User: The target is a TlpA family protein disulfide reductase from Gammaproteobacteria.

Target sequence: MKRNLLRLLWSTTLVLGSWANSVSADAVQTLQQQLQQAHGKVVYLDFWASWCKPCRYSFPWMNEMKAKYESEGLVVITVNLDKDAELARQFLQENPADFAILYDPEGATAKKYKLKGMPMSFVFNRSGQPVSGHVGFNDSKKAEYEAELVKWLAVKNTD

Starting minibinder: MKMTEEDREEFKKLIKKVFKALDNGDEEKVYKKDFKKLLDLIEKYVDDEDEYFKFHKDRLEGRVNDDDPDPNDYVMLLYLQSQFLN

The predicted pose of the binder on its target:
């Protein structure tokens, strides 16, 4: 009799647990899932916000990198850090994005990745390892930034 | 309005301390006291016509009295850094 009551309570608990897993979007978890799904590809990850003036200069370059290298295995992923989504929308009207945008209004990814300036970027190799990056965006370094992407794109998957 | 060199050096020292504490999970060491110091510095330079700056100043003011960690404090600090430290 006691064992049957424990099984009923246990079953009810499992149902409640399933609901908890689906309630909130965790931007850190979502970003980690996107990076995992990009395994086998080189990822350029960029953090930006509407108040970030240098981010306006990086957007055309990121569009160009995506267009130029997507067929060779480049994925461009960005994370928006605006708390107010309307500010992000206004920025995008003036600075079109051809790449993926993850919205993180709670800022959890900025803390997780220990950002020290804006924009900030990371390069992940085809095995999903962070191998390069930079703080800020400097027009005079565009060739250097591109050469770093080309370097890691030239490294093919090994099974 | 530009921050005086003296206030800018104090802001630089303070924001480095706060980022280090946030990076190490030591938020309680900087909440209230150091956020209050940040608020006092930036209030001297508030432009009431800049809605976005006013939003973050008001947010910092609220955080001075709040015990709970908030990951968005990190983004607020990145914003304030961008306004005063280039």
């Amino acid at each position: 009799m006691k064992r049957n009551l424990l099984r009923l309570l246990w079953s009810t608990t499992l149902v409640l647990g399933s609901w908890a897993n689906s309630v909130s979007a965790d931007a850190v978890q979502t970003l980690q899932q996107q990076l995992q799904q990009a395994h086998g590809k080189v990822v350029y990850l960029d953090f930006w916000a509407s108040w970030c003036k240098p981010c306006r200069y990086s957007f055309p370059w990121m569009n160009e990198m995506k267009a130029k290298y997507e067929s060779e295995g480049l994925v461009v992923i960005t994370v928006n850090l605006d708390k107010d989504a309307e500010l992000a929308r206004q920025f995008l009207q003036e600075n079109p994005a051809d790449f993926a945008i993850l919205y993180d209004p709670e800022g959890a990814t900025a803390k997780k990745y220990k950002l020290k300036g804006m924009p900030m970027s990371f390069v992940f190799n085809r095995s999903g390892q962070p191998v390069s990056g930079h703080v800020g965006f400097n027009d005079s370094k565009k060739a250097e930034y591109e050469a770093e992407l080309v370097k890691w794109l030239a490294v093919k998957n090994t099974d | 309005m530009k921050m005086t060199e003296e206030d800018r050096e104090e802001f630089k020292k303070l924001i480095k301390k706060v980022f280090k504490a946030l990076d190490n999970g030591d938020e309680e060491k900087v909440y209230k006291k150091d956020f209050k110091k940040l608020l006092d510095l930036i209030e001297k330079y508030v432009d009431d016509e800049d809605e976005y700056f006013k939003f973050h100043k008001d947010r910092l003011e609220g955080r001075v009295n709040d015990d709970d960690p908030d990951p968005n404090d990190y983004v607020m600090l990145l914003y304030l850094q961008s306004q005063f430290l280039n």

All structures and binding outcomes here are computed predictions, with nothing measured in the lab.

What happens when the binder takes V64K and V75T together?

Reply: V64 lies in a loop with no lasting target contact, while V75, in helix 4, rests against the target's L81. Computed binding goes down, and the variant has no reliable placement on the target. Threonine may put a hydroxyl where leucine prefers a nonpolar neighbor, but the two changes cannot be separated. The starting design remains the current lead.

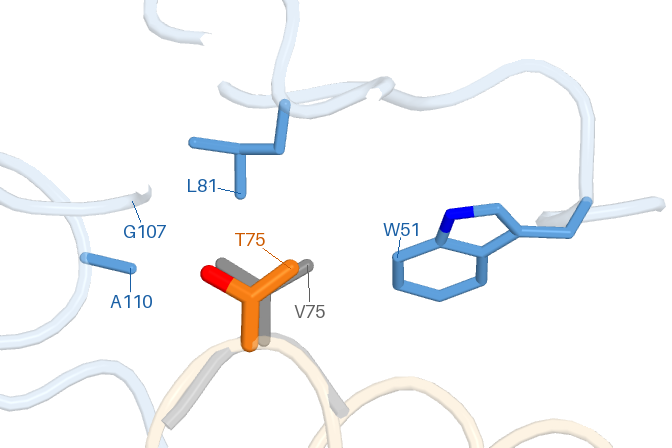
V75T, with the old side chain in gray, the new one in orange, and target residues W51, L81, G107 and A110 in blue. The close-ups each come from a single predicted structure, whose polar contacts are dashed; the text follows the consensus of the predictions, so the two can differ.

User: What about F84L?

Reply: F84 is in the binder's helix 4 and does not consistently reach the target. The change is predicted to be tolerated, with no gain, and the current lead stays. Leucine makes no steady contact either, which probably explains the indifference, although binder Y52 loses touch with target L87.

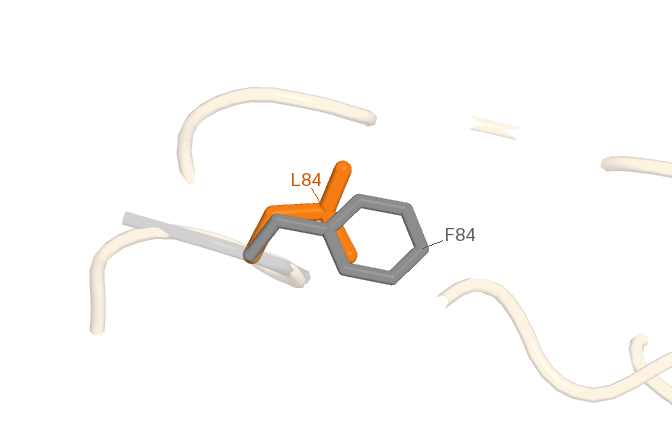
F84L, with no target residue near enough to draw.

User: How does M76F fare?

Reply: M76, also in helix 4, has no stable partner on the target. This variant ranks higher and becomes the current lead. Phenylalanine has no such partner either, but contacts shift elsewhere. Binder F55 meets target K83, binder P71 meets target G107, and binder N72 adds a hydrogen bond to the backbone of target E106. Binder E27 loses its salt bridge to target K111, and binder Y52 leaves target L87. The rigid ring may act indirectly, by adjusting how helix 4 sits.

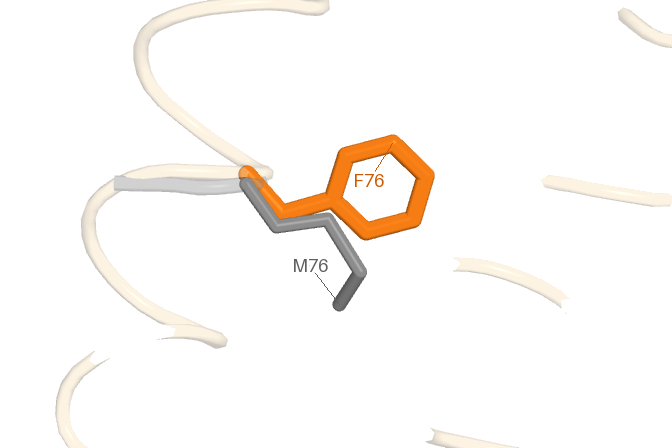
M76F, with no target residue in drawing range.

User: And D23E, Y52W and S82A together?

Reply: Binder D23, in helix 1, lies against target K114 and forms a salt bridge with target K116. Binder Y52 in helix 3 and S82 in helix 4 both touch target W51. Computed binding goes up, and all three changes enter the current lead. Each new residue keeps the same partners, while the contacts gained with M76F disappear. Tryptophan's broader ring or glutamate's longer reach could help, but this variant isolates neither.

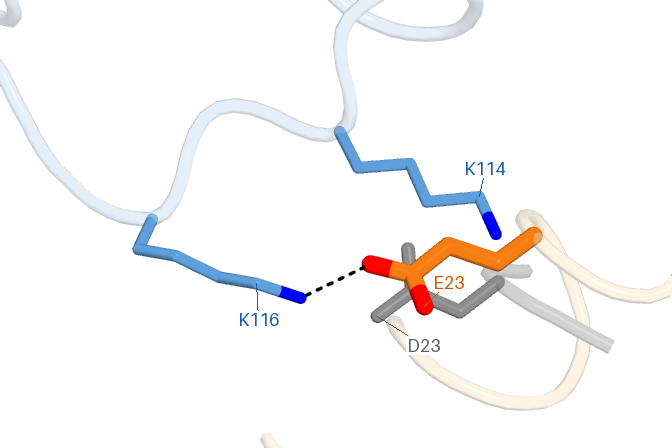
D23E beside target K114 and K116.

User: What do A82S and F84L do?

Reply: In the binder's helix 4, A82 touches target W51, and F84 has no regular contact. The pair is predicted to be advantageous and is carried into the current lead. The restored serine still touches W51, leucine stays off the target, and binder Q83 gains a hydrogen bond to the W51 backbone. That bond may explain the gain. F84L was neutral earlier, but in a different background, so serine cannot take sole credit.

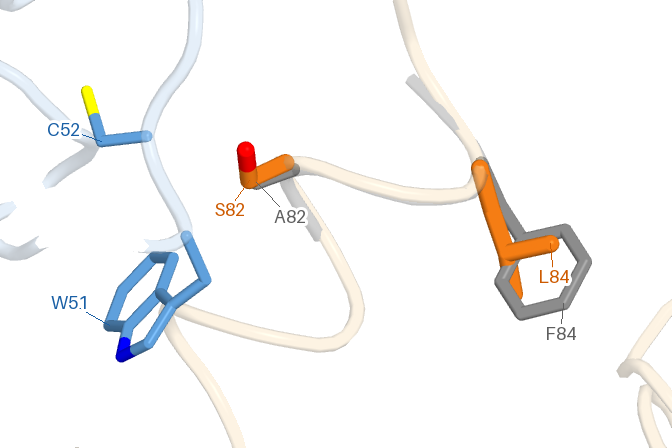
A82S and F84L with target W51 and C52.

User: How about E23D, W52Y and N86M?

Reply: Binder E23 engages target K114 and K116, binder W52 leans on target W51, and N86, at the binder's tail, has no steady contact. The variant ranks far lower and is set aside. Aspartate and tyrosine keep those partners, and methionine finds none. Binder P71 reaches target G107, while the backbone of binder L22 loses a hydrogen bond to target K111. These modest shifts do not readily explain so large a drop.

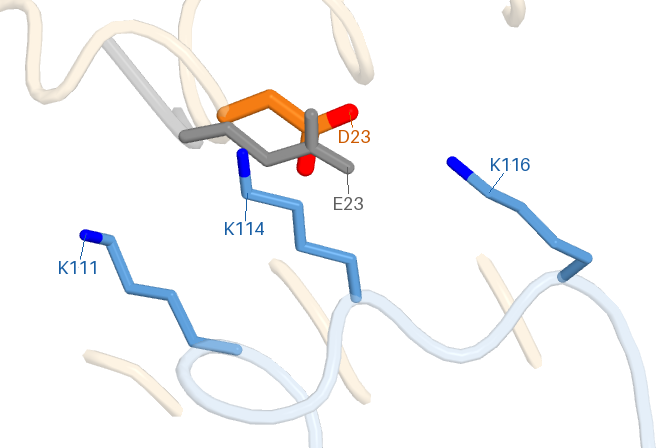
E23D near target K111, K114 and K116.

User: What does W52Y do alone?

Reply: Binder W52 sits against the ring of target W51. With tyrosine there, computed binding goes down, so tryptophan stays. Y52 holds no steady target contact in this variant, and again the binder loses its L22 hydrogen bond and gains the P71 contact. Tyrosine reaches W51 in other variants, so the larger indole probably just offers a more dependable packing surface.

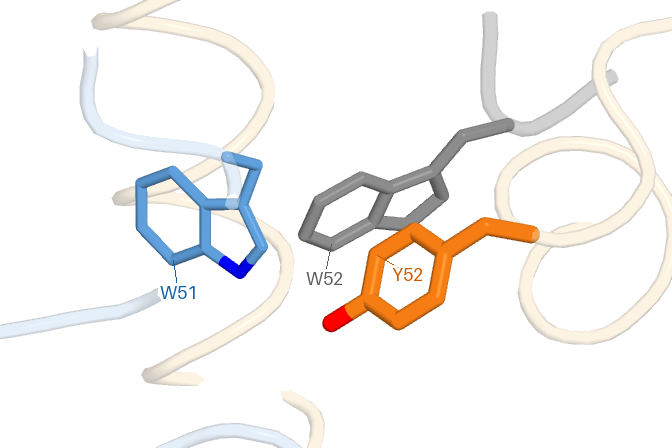
W52Y next to target W51.

User: And Y79F?

Reply: Y79, in the binder's helix 4, also lies against target W51. The change is predicted to be severely damaging and is not kept. No trustworthy bound arrangement emerges. Phenylalanine lacks only the hydroxyl, so that group appears important, yet Y79 shows no hydrogen bond to the target. The contacts leave its role unexplained.

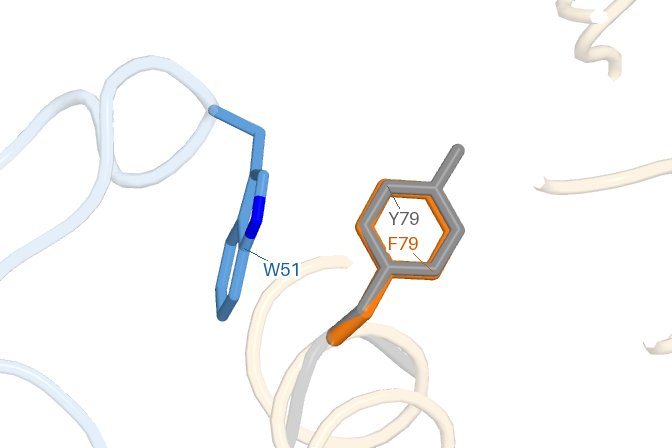
Y79F next to target W51.

User: What about E23D by itself?

Reply: Binder E23 touches target K114 and pairs with the charge of target K116. Computed binding is essentially unchanged, and the current lead keeps glutamate. Aspartate preserves both interactions. The binder's L22 hydrogen bond goes, but its F19 and L78 now touch target K116, and its Y74 hydrogen bonds to that lysine. Negative charge seems to matter more than length at this position.

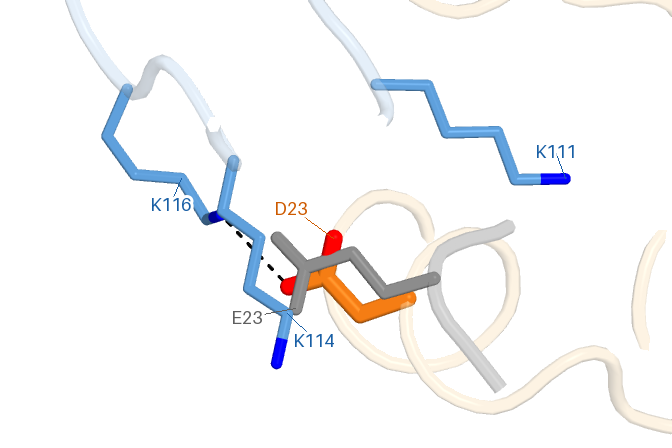
E23D with target K111, K114 and K116.

User: Suppose E23D comes with Y79F?

Reply: Binder E23 faces target K114 and K116, and binder Y79 faces target W51. Computed binding falls sharply, leaving the current lead in place. Both replacements keep their partners, and the extra K116 contacts reappear. However, binder N72 loses its hydrogen bonds to the backbone of target P105 and E106, and binder Q83 loses its bond to W51. Given the single changes, Y79F is the likelier cause, perhaps by shifting helix 4.

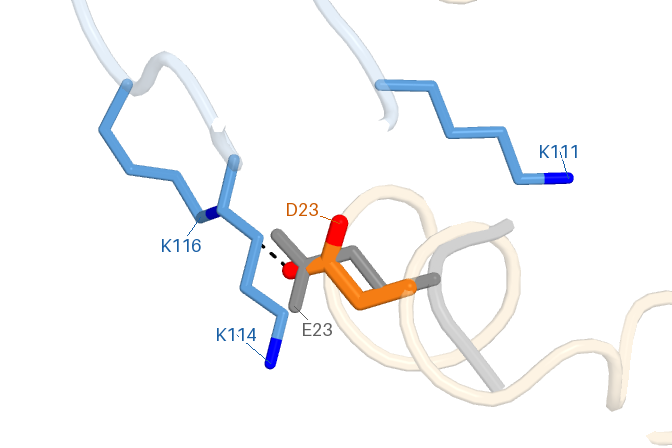
E23D alongside target K111, K114 and K116.

User: What comes of Q83K?

Reply: Binder Q83, in helix 4, hydrogen bonds to the backbone of target W51. The lysine variant ranks much lower, so glutamine is retained. Lysine makes no lasting contact, and binder W52 moves from target W51 to the target's own K83. Glutamine's neutral amide can both donate and accept hydrogen bonds, and replacing it with a longer, charged group probably unsettles the fit around W51.

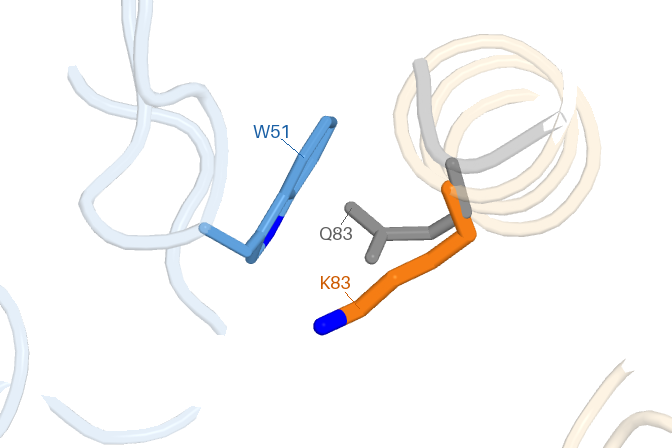
Q83K beside target W51.

User: And Q83K combined with E23D and W52Y?

Reply: Binder Q83 and W52 both contact target W51, while binder E23 meets target K114 and K116. This set is predicted to be highly damaging and is dropped. Aspartate and tyrosine hold their partners, but lysine again has none. Binder P71 gains target G107, while the binder's hydrogen bonds from L22 to target K111 and from N72 to target P105 vanish. Q83K alone could account for a loss this large, though W52Y may contribute.

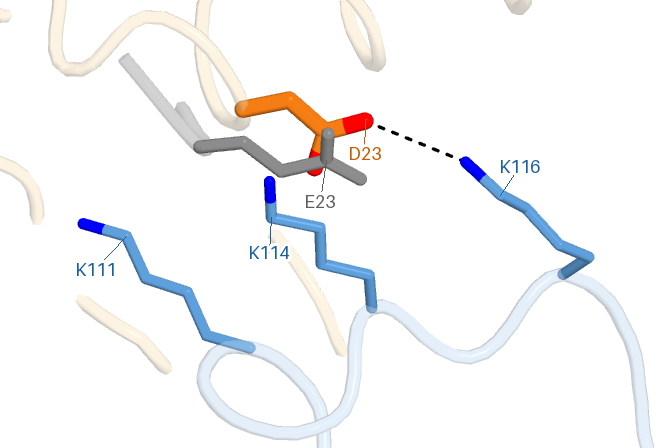
E23D and the nearby target residues K111, K114 and K116.

User: How do W52Y and Y79F behave as a pair?

Reply: Both binder rings rest on target W51. Computed binding goes far down, and neither change is adopted. The new rings still touch W51, tyrosine even hydrogen bonds to it, and binder P71 meets target G107. Yet binder Q83 loses its bond to the W51 backbone, as it does when Y79F accompanies E23D. The Y79 hydroxyl may help maintain the geometry that this bond needs.

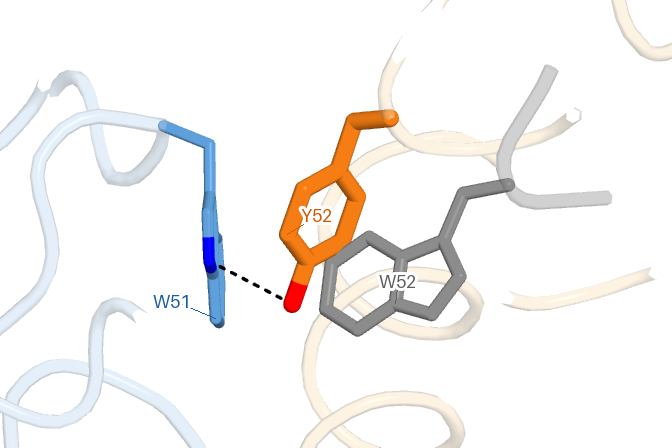
W52Y with target W51.

User: What about Y79F with Q83K?

Reply: Binder Y79 presses against target W51, and binder Q83 bonds to its backbone. The variant ranks far below the current lead, which stands. Its position on the target is too uncertain for contacts to be read. Each change is predicted to be damaging alone, and apparently neither compensates for the other.

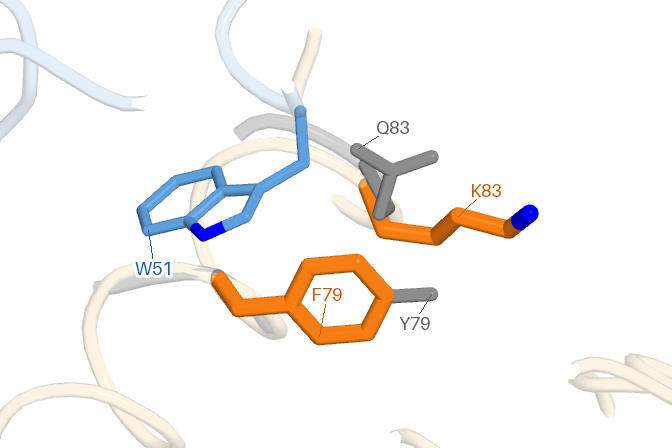
Y79F and Q83K near target W51.

User: What is the result of W52Y, V75T and N86M?

Reply: Binder W52 touches target W51, binder V75 nestles against target L81 and G107, and binder N86 has no regular partner. Computed binding drops steeply, so nothing is carried forward. Tyrosine loses steady contact, threonine only grazes target W51, L81, G107 and A110, and methionine just brushes target P54. Binder N72 gains a hydrogen bond to target E106 but loses the one to P105, and the binder's L22 bond goes too. Polar threonine plausibly suits valine's niche poorly, although no variant tests it alone.

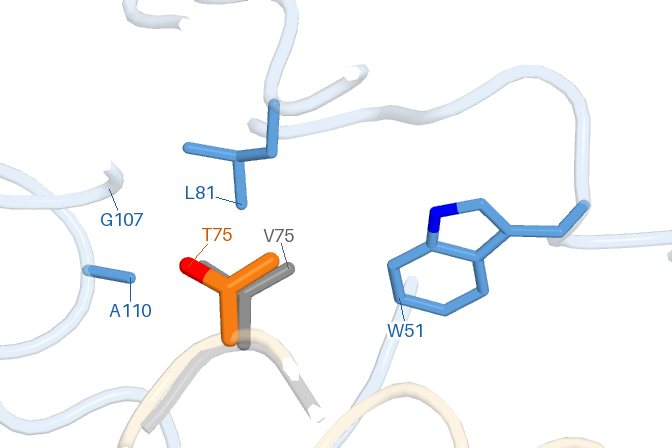
V75T among target W51, L81, G107 and A110.

User: And L22T, E23Q and Q81S?

Reply: In the binder's helix 1, the L22 backbone bonds to target K111, and E23 touches target K114 and forms a salt bridge with K116. Binder Q81, in helix 4, hydrogen bonds to the K116 backbone. Together the changes are predicted to be very damaging, and the current lead is unchanged. No dependable complex is modelled. Removing the charge and shortening residue 81 could release K116 from both partners, while threonine might disturb helix 1, but their shares are unknown.

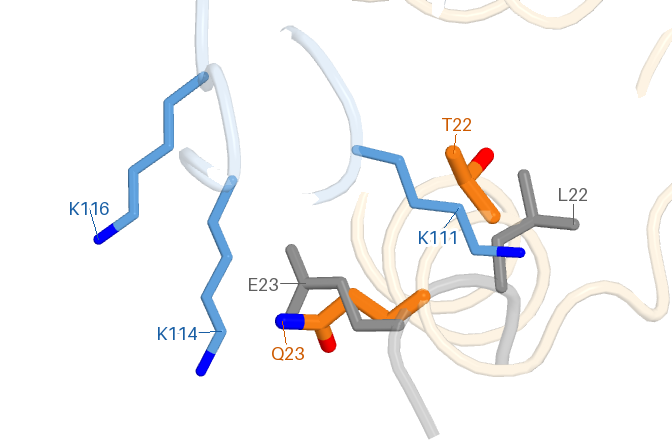
E23Q and L22T with target K111, K114 and K116.

User: How does F53N turn out?

Reply: F53, in the binder's helix 3, has no persistent contact with the target. The variant ranks far lower, and phenylalanine stays. The binder can no longer be placed with confidence, which interface contacts do not explain. A small polar residue in place of a large ring may weaken the binder's own packing next to its W52.

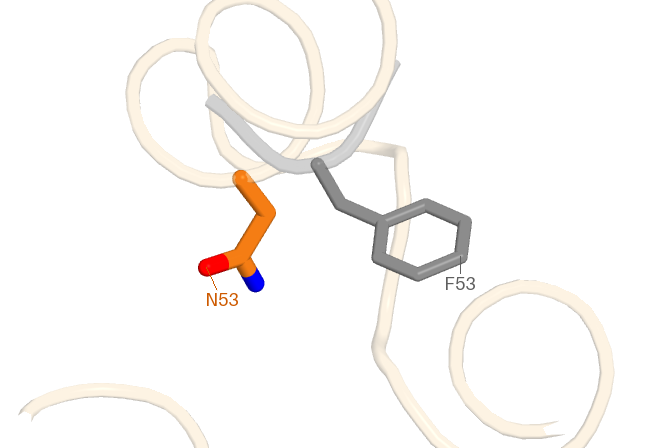
F53N, with no target residue close enough to show.

User: Which design is best overall, and what does this target want from a binder?

Reply: The best is the current lead, which carries D23E, Y52W, M76F and F84L. It ranks far higher than the start, and its interface is predicted with confidence.

Final sequence: MKMTEEDREEFKKLIKKVFKALENGDEEKVYKKDFKKLLDLIEKYVDDEDEWFKFHKDRLEGRVNDDDPDPNDYVFLLYLQSQLLN

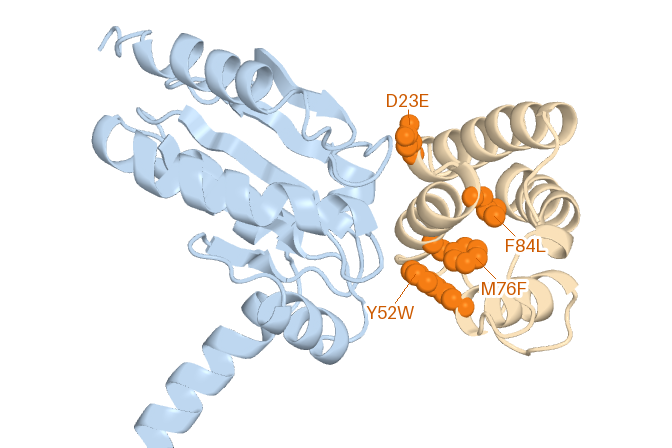
The whole final complex, with the target in pale blue, the binder in pale orange, and side chains that differ from the start as orange spheres.

The predictions favor an interface built mainly on the binder's helix 4. Its Y74 lies across target A110, K111, K114 and L115, its V75 fits against target L81 and G107, and its L78 covers target L115, G117 and M118. The binder also hydrogen bonds to the target's backbone, through N72 to P105 and E106, Y74 to L115, and Q81 to K116. None of these binder positions is changed alone, so the case for their side chains rests largely on modelled contacts.

Around target W51, the predictions favor a binder with tryptophan at 52, tyrosine at 79, a small residue such as serine at 82, and glutamine at 83. Opposite target K116, they accept either acidic residue at binder position 23. Away from direct contact, they favor phenylalanine at binder positions 53 and 76.

The binder changes they most clearly argue against are Y79F, Q83K and F53N, followed by W52Y. With less certainty, they also disfavor a polar residue at 75, and removing the charge at 23 while shortening the side chains at 22 and 81.